# Fitting a minibinder to bacterioferritin

A protein surface that mixes hydrocarbon with charge poses a chemical problem: a partner must cover the nonpolar side chains without stripping water from charged groups and leaving them unpaired. The target here, the bacterial iron-storage protein bacterioferritin, presented such a surface, with leucines, isoleucines and methionines lying among acidic residues.

Target sequence: MKGHPEIIEILNELLADELTAINQYILHGEMCEDWGYEKLHDVIEKRAITEMIHAEKLIGRILFLGGMPIVSKLKEIHIGDEVLKQLENDHAAELDAINAYNKAIAKTIEHGDNGTKVLLESILTDEEDHIDWIEEQLDQIEQVGFQRYLNKQS

Starting binder, a helical protein of 94 residues: SDEEEGMRLLEEVLEKAKKAAEEVKDVVEAVRNAKTKKEKRRIVIKALVESGPEFSDEAQILLYLLLAILRGGPIPPPTVRYIRIIFELLIASH

Modelled complex:
């Protein structure tokens, strides 16, 4: 099917964001595992898998619309050298993703591309679940302190 | 022809693979010389954290693949799924 060029362009921008997030989350998860925070590793690894599923769905939609998925230069990853900074950097990444998906959804409405709109809304829900978990962790750190929080993450 | 086009694509992929392998050669050698899986994984993590942006995308993919191999386990690591996605993108972009 021939899709609108602007929609294909936005899907490729989202795809680049997803690939960047995958690299950031994999590395954060591996660092947490190396530090012995296995519970953090498990959650972050599952999040990275979800971002991989998002990338696959974006690729499939681009191909259906007659576009070419672009292997773009990845955007900058933001690696925290300890858990609190990792949570802060991942929070920023998820917030940026939510903003980008909302803008993309608005464009799908403008072009009447409901198939893309439905796909992007499903992904947006996952991103909202991701940021909710991160904010819960940041709240716990504030309430019980960083060291006590970390003791629970083994 | 389609055959000539296919051979050019294959040669390009092979050249990218050779370049990526050369980029990570010192990391692989350090991993080979390390005594434990934990030390091996730390070497790869350190390379990605400290020098990741300096590696080409293909070389970064190889380092993530090496991390997955060093983890082991009965289920394919998430990094193998990521590597498949990148290969699909490379094929589709040609």
């Amino acid at each position: 099917m021939k899709g609108h060029p602007e929609i294909i362009e936005i899907l490729n921008e989202l795809l680049a964001d997803e690939l960047t997030a995958i690299n950031q989350y994999i590395l954060h998860g591996e660092m947490c595992e190396d530090w012995g925070y296995e519970k953090l590793h498990d959650v972050i690894e599952k999040r990275a898998i979800t971002e991989m599923i998002h990338a696959e769905k974006l690729i499939g939609r681009i191909l259906f619309l007659g576009g070419m998925p672009i292997v773009s230069k990845l955007k900058e990853i933001h690696i925290g050298d300890e858990v609190l900074k990792q949570l802060e950097n991942d929070h920023a990444a998820e917030l940026d993703a939510i903003n980008a998906y909302n803008k993309a959804i608005a464009k799908t409405i403008e072009h009447g591309d409901n198939g893309t709109k439905v796909l992007l809304e499903s992904i947006l829900t996952d991103e909202e679940d991701h940021i909710d978990w991160i904010e819960e962790q940041l709240d716990q750190i504030e309430q019980v302190g960083f060291q006590r929080y970390l003791n629970k993450q083994s | 022809s389609d055959e000539e086009e296919g051979m050019r694509l294959l040669e390009e992929v092979l050249e990218k693979a050779k370049k990526a392998a050369e980029e990570v050669k010192d990391v692989v050698e350090a991993v080979r010389n390390a005594k434990t899986k934990k030390e091996k994984r730390r070497i790869v993590i350190k390379a990605l954290v400290e020098s990741g942006p300096e590696f080409s995308d293909e070389a970064q993919i190889l380092l993530y693949l090496l991390l997955a191999i060093l983890r082991g386990g009965p289920i394919p690591p998430p990094t193998v799924r990521y590597i498949r996605i990148i290969f699909e993108l490379l094929i589709a972009s040609h």

All structures and binding outcomes were computational estimates, and none was measured. Each design was made by mutating the best binder so far, called the parent, and was compared with it.

## Design 1: L10→F/V49→A/I85→K

Scoring L10→F/V49→A/I85→K suggested much better binding to the target. In binder helix 3, V49 had touched target L27, M31 and I79, whereas the smaller alanine reached only I79. In helix 5, I85 had rested against target M52, A55 and E56, whereas lysine merely grazed target I59. Binder position 10, in helix 1, made no lasting contact in either form.

Elsewhere, binder K38 gained a hydrogen bond to the backbone of target D34, but other polar contacts disappeared. These exchanges did not readily explain the gain, and no single mutation could be credited. All three were carried forward.

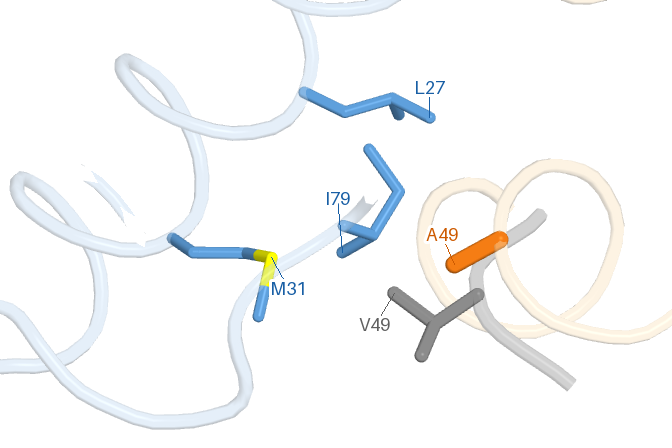
V49→A beside target L27, M31 and I79, with the old side chain in gray, the new one in orange and target residues in blue. In every panel, a dashed line is a polar contact in that particular model; some don't hold up in repeat predictions, and the text doesn't count them.

## Design 2: R81→F

In essence, R81→F pushed predicted binding sharply downward. The helix 5 arginine had formed a salt bridge with target E56. Phenylalanine instead settled against target L19, I22 and M52, and the binder shifted, losing helix 3 contacts with target M31, D34 and I79. The ring may have reached a nonpolar patch at the expense of the wider fit. The parent was kept.

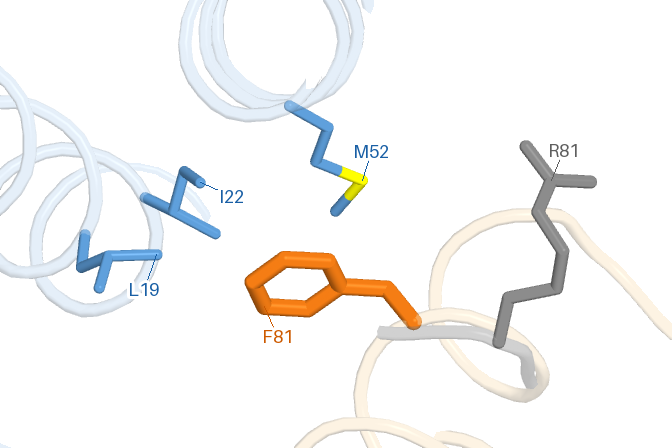
R81→F with target L19, I22 and M52, the old binder overlaid on the new pose.

## Design 3: K38→P

Swapping in K38→P was predicted to leave an about equally good binder. The helix 3 lysine had touched target D34 and hydrogen-bonded to its backbone, while proline made no lasting contact. That interaction therefore seemed dispensable, but the mutation was not adopted.

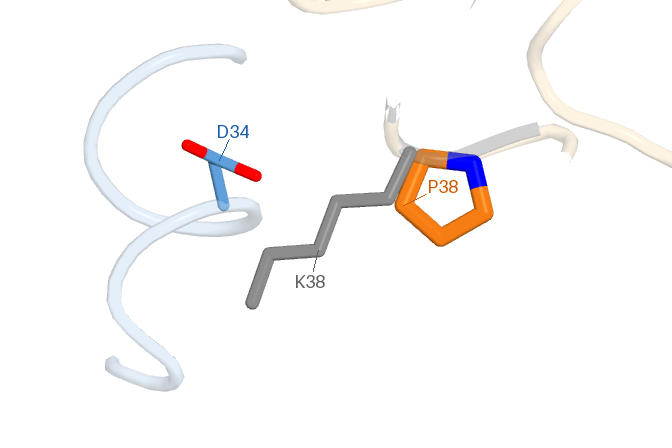
K38→P beside target D34.

## Design 4: E3→L

The E3→L variant was set against the parent, and its computed binding was superior. Neither side chain at this helix 1 position engaged the target. Elsewhere, binder D57 gained a hydrogen bond to the backbone of target L74, binder Q60 met the same leucine, and binder K38 released target D34. Any benefit was presumably indirect, perhaps through the seating of the helices. This design became the parent.

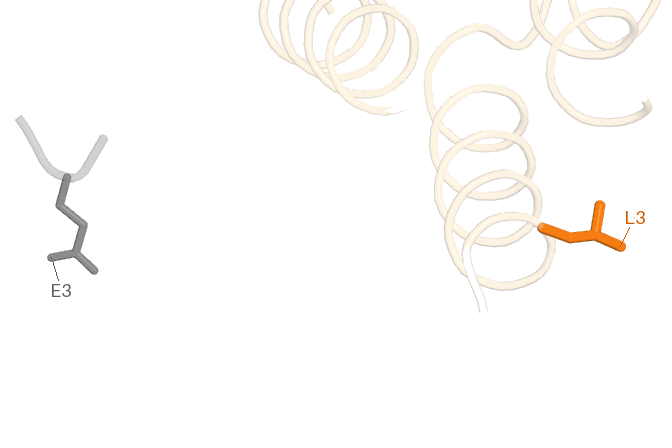
E3→L, with the old binder overlaid on the new pose and no target residue near enough to draw.

## Design 5: R32→K

Scoring R32→K suggested essentially unchanged binding. The mutation preserved a positive charge in helix 2, where neither residue made sustained contact with the target. The parent was retained.

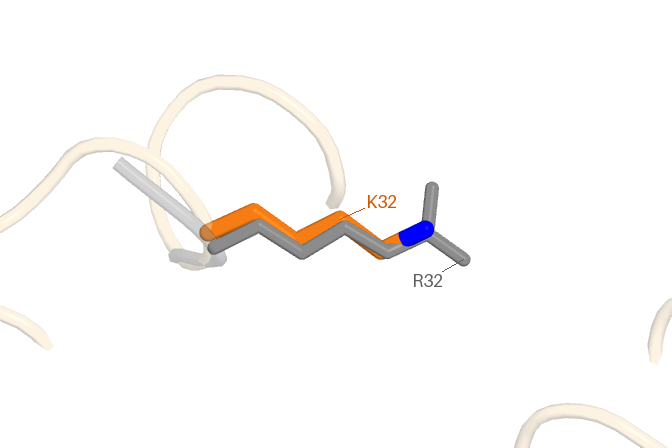
R32→K, with no target residue close enough to show.

## Design 6: G6→L

G6→L moved predicted binding upward. This helix 1 position stayed off the interface, although binder A68 gained a contact with target I26. Leucine favors a helix far more than glycine does, so a better-ordered binder was one possible explanation. The mutation was carried forward.

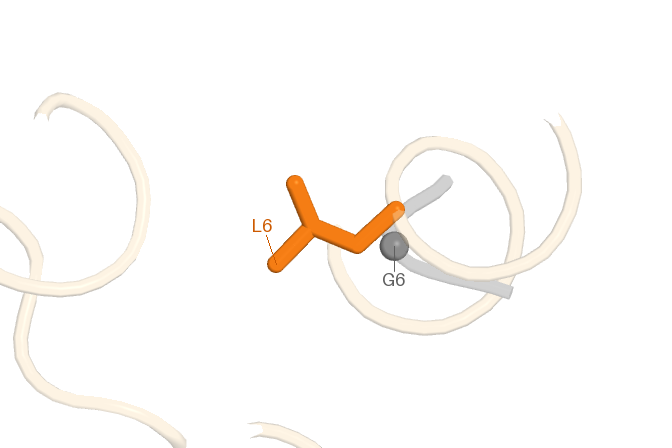
G6→L, with no target residue in drawing range.

## Design 7: Q60→R/P78→H/I86→V

Introducing Q60→R/P78→H/I86→V left a binder that was expected to be weaker. Each new residue kept its predecessor's partner: arginine touched target L74, histidine target I49, and valine target V71. Histidine also reached target I53, while binder R71 lost its close fit against target E45. Such similar contacts did not identify the cause, and the design was set aside.

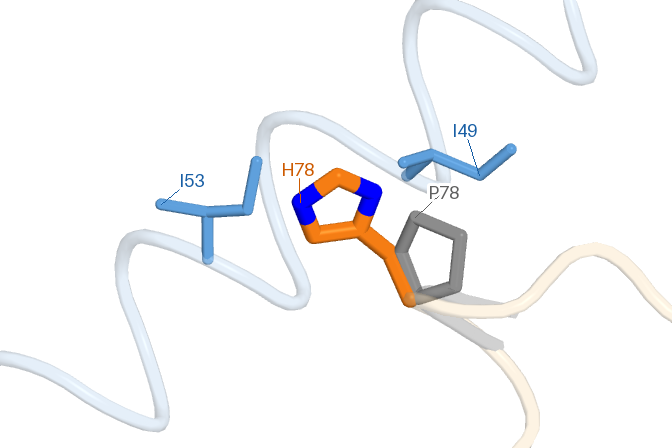
P78→H beside target I49 and I53.

## Design 8: K85→M

Compared with the parent, the K85→M variant was indistinguishable in predicted binding. Lysine had only brushed target I59, whereas the uncharged methionine lay against both E56 and I59 of the target. A backbone hydrogen bond between binder Y82 and target E56 disappeared, possibly offsetting the closer packing. Lysine stayed.

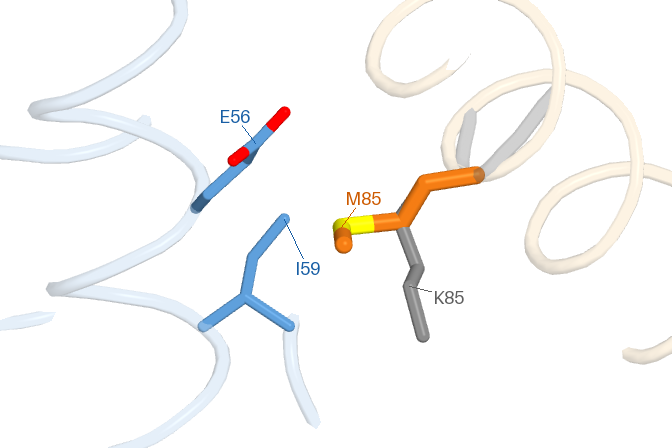
K85→M with target E56 and I59.

## Design 9: Y64→T

Evaluating Y64→T suggested no real change in binding. The helix 4 tyrosine had covered target N23, L27 and I77. Threonine hydrogen-bonded to target N23 and touched target I26, while binder L48 took up contact with target L27. A large ring thus appeared unnecessary here, although the parent was kept.

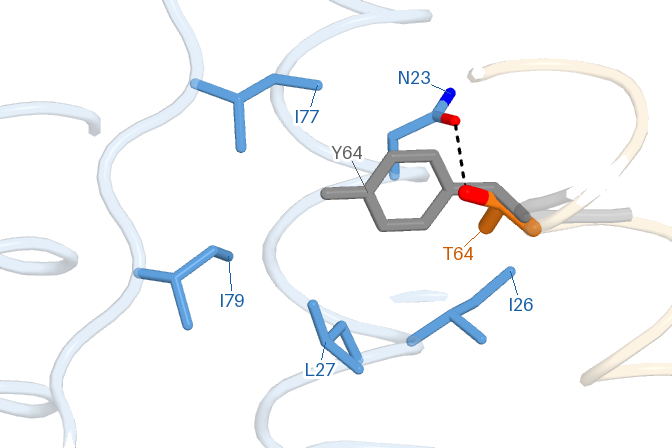
Y64→T among target N23, I26, L27, I77 and I79.

## Design 10: Y64→H

Basically, Y64→H moved predicted binding neither up nor down. Histidine gave up the tyrosine's contacts with target L27 and I77, but stayed against target N23 and hydrogen-bonded to its backbone. Binder L48 again met target L27, perhaps compensating for the smaller ring. The mutation was not retained.

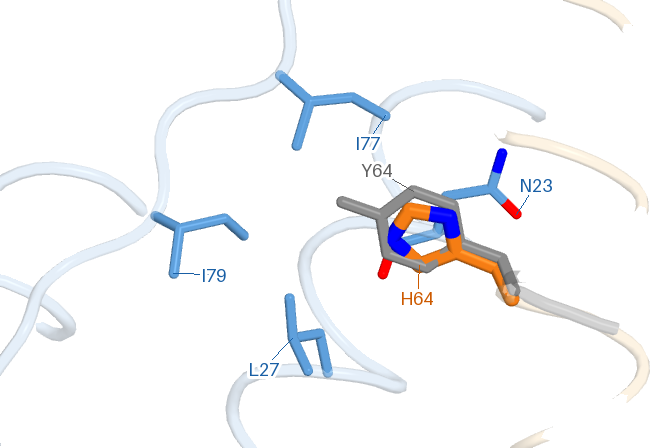
Y64→H among target N23, L27, I77 and I79.

## Design 11: Y64→H/T79→F/I86→Q

Swapping in Y64→H/T79→F/I86→Q was predicted to weaken the binder. Histidine remained against target N23 and L27. In helix 5, phenylalanine extended the threonine's reach from target M52 to E45 and I49, while binder R71 and P76 lost their packing against the latter pair. Polar glutamine only skimmed target V71, where isoleucine had rested.

Because Y64→H alone had been neutral, crowding by the new phenyl ring or lost nonpolar contact at binder position 86 seemed likelier causes. The parent stood.

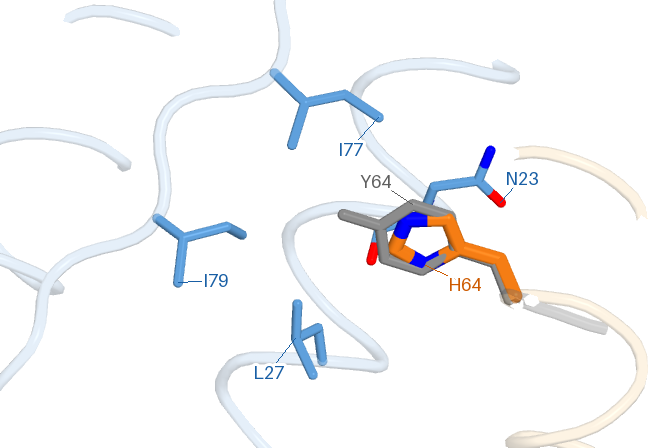
Y64→H in the triple mutant, with target N23, L27, I77 and I79.

## Design 12: E58→D/R81→E/L90→M

The E58→D/R81→E/L90→M variant was set against the parent, and its modelled binding was about the same. Either acid at binder position 58 only grazed target S72, and methionine loosened the leucine's hold on target V71 and S72. Glutamate at binder position 81 replaced the salt bridge to target E56 with neighboring like charges. Tolerance of this reversal suggested that the bridge contributed little. None of the mutations was kept.

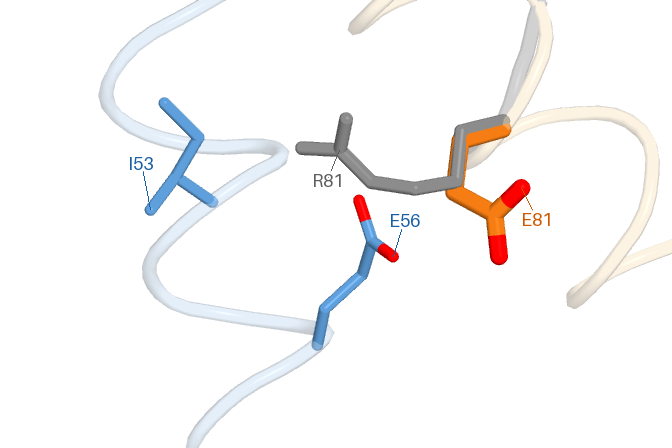
R81→E near target I53 and E56.

## Design 13: D57→Q/Q60→I/L90→F

Scoring D57→Q/Q60→I/L90→F suggested poorer binding. In helix 4, the new glutamine still touched target L74 but lacked the aspartate's hydrogen bond to its backbone. Isoleucine made only glancing contact with target L74, as did phenylalanine with target V71, and binder I61 lost target S72 and L74. A looser hold on this target loop plausibly explained the decline, and the parent was retained.

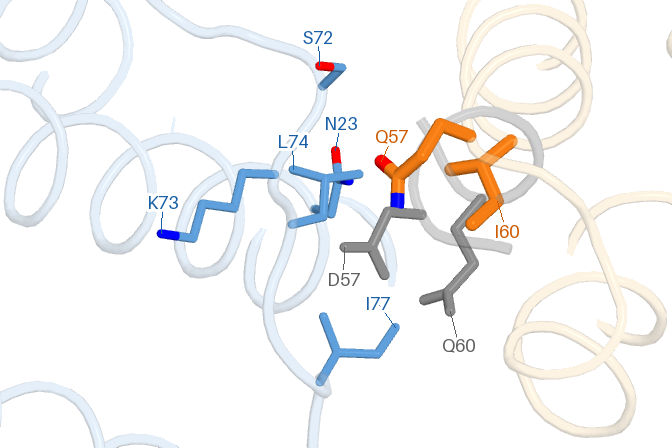
D57→Q/Q60→I with target N23, S72, K73, L74 and I77.

## Design 14: A68→Y/R71→H/Y82→M

Together, A68→Y/R71→H/Y82→M drove predicted binding far downward. The new tyrosine kept the alanine's contact with target I26 and added target M52. In the binder loop, histidine replaced a salt bridge to target E45 with a hydrogen bond. Binder Y82 had spanned target L19, I22 and M52, but methionine reached only M52. Uncovering that nonpolar patch may have been costly, although the mutations were not separated. All were discarded.

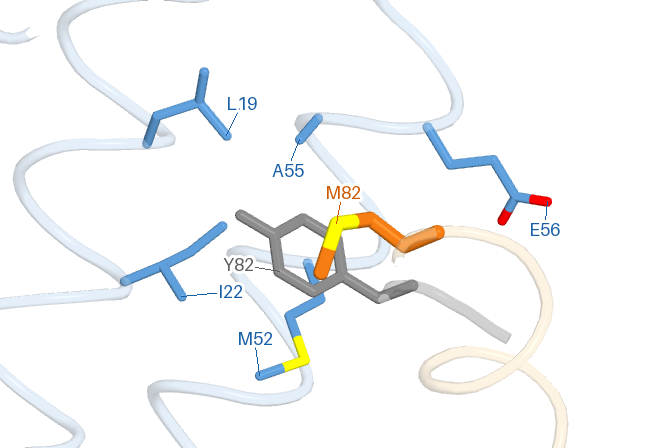
Y82→M with target L19, I22, M52, A55 and E56.

## Design 15: Y64→H/R81→A/L90→F

Introducing Y64→H/R81→A/L90→F left a binder predicted to be about as good as the parent. Histidine again bonded to the backbone of target N23, alanine gave up the salt bridge to target E56, and phenylalanine preserved contact with target V71 and S72. Tolerance of L90→F here hinted that the helix 4 mutations had mattered more in design 13. The parent remained in place.

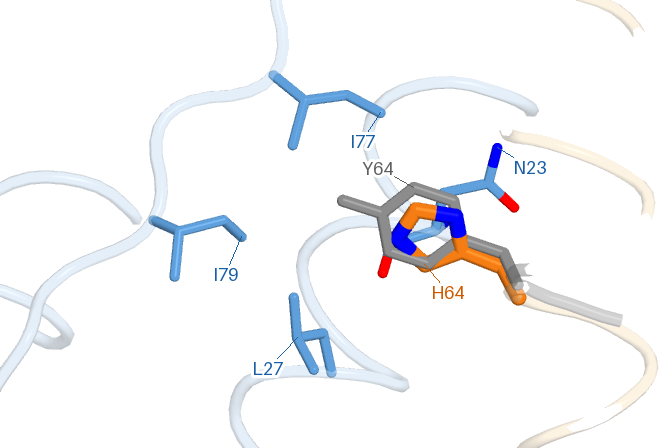
Y64→H in this combination, beside target N23, L27, I77 and I79.

## Design 16: A49→K/R81→H/L89→W

When the A49→K/R81→H/L89→W variant was compared with the parent, its computed binding was indistinguishable. Lysine reached target M31, and histidine hydrogen-bonded to target E56, whose salt bridge passed to binder K85. Binder L89 had touched target I59 and V71, whereas tryptophan spread across target L63, M68, P69 and V71. The wider coverage brought no evident net advantage, and the design was not adopted.

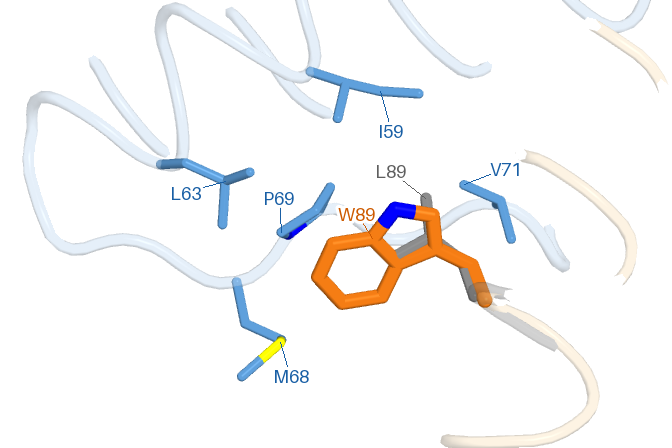
L89→W with target I59, L63, M68, P69 and V71.

## Design 17: D57→A/Y82→F/L90→K

Evaluating D57→A/Y82→F/L90→K suggested much poorer binding. Phenylalanine preserved the tyrosine's contacts, including those with target L19, I22 and M52. Alanine, however, lost the hydrogen bond to target L74, lysine only brushed target V71 and S72, and binder Q60 and I61 came away from the same loop. Release of that loop was the likeliest explanation, though a role for the missing tyrosine hydroxyl could not be excluded. The parent was kept.

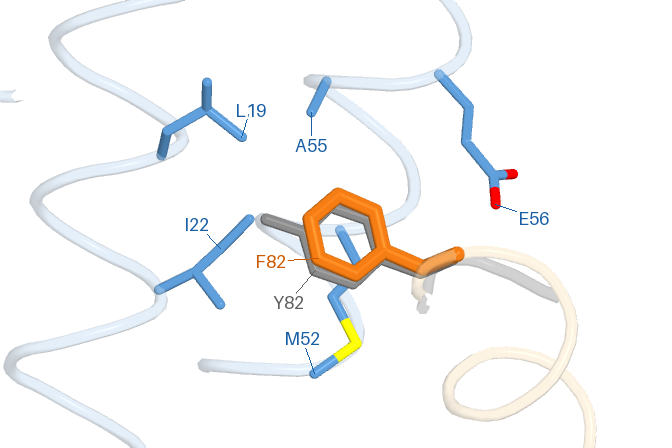
Y82→F with target L19, I22, M52, A55 and E56.

## Design 18: P53→D

P53→D left predicted binding basically where it was. Neither proline nor aspartate at this helix 3 position held a contact with the target, so the new charge apparently had little to act on. It was not carried forward.

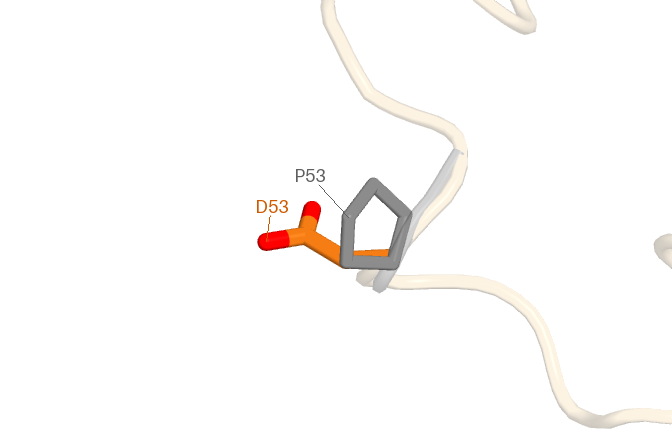
P53→D, with no target residue near enough to appear.

## The resulting binder: E3→L/G6→L/L10→F/V49→A/I85→K

Design 6 was the best overall, with a confidently modelled interface and far better predicted binding than the starting binder.

Its sequence: SDLEELMRLFEEVLEKAKKAAEEVKDVVEAVRNAKTKKEKRRIVIKALAESGPEFSDEAQILLYLLLAILRGGPIPPPTVRYIRKIFELLIASH

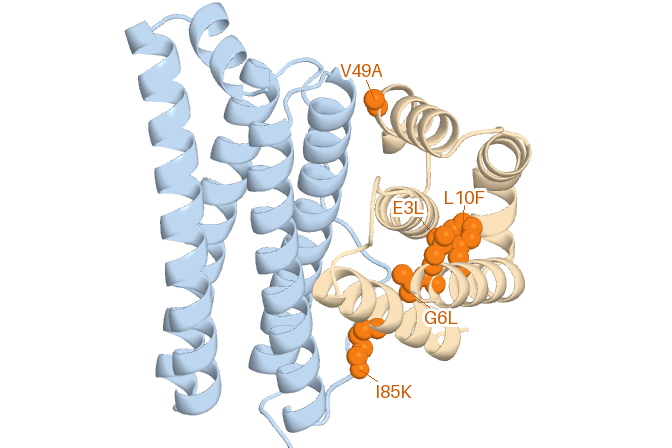
The whole final complex, with the target in pale blue, the binder in pale orange and side chains that differ from the start as orange spheres.

## What this target wants from a binder

The predictions favored a close hold on the target loop from V71 to L74. Binder D57 supplied a short hydrogen-bonding side chain, supported by Q60 and the nonpolar I61, I86, L89 and L90. They also favored an aromatic ring at binder position 82, over target L19, I22 and M52. Both preferences were inferred from combined mutations. Binder I45, L67 and A68 covered the area around target I26 and L27, while binder R41, R42 and R71 paired with target E30, D34 and E45, respectively, although none of these contacts was tested alone.

Binder position 64 accepted smaller hydrogen-bonding residues, position 85 accepted lysine or methionine, and position 81 did not appear to need its charge. The changes to avoid were phenylalanine at binder position 81 and combinations that loosened the target loop, replaced binder I86 or removed the ring at binder position 82. Extra contact alone was not reliably rewarded: the only single mutations that improved predicted binding placed leucine at binder positions 3 and 6, away from the interface.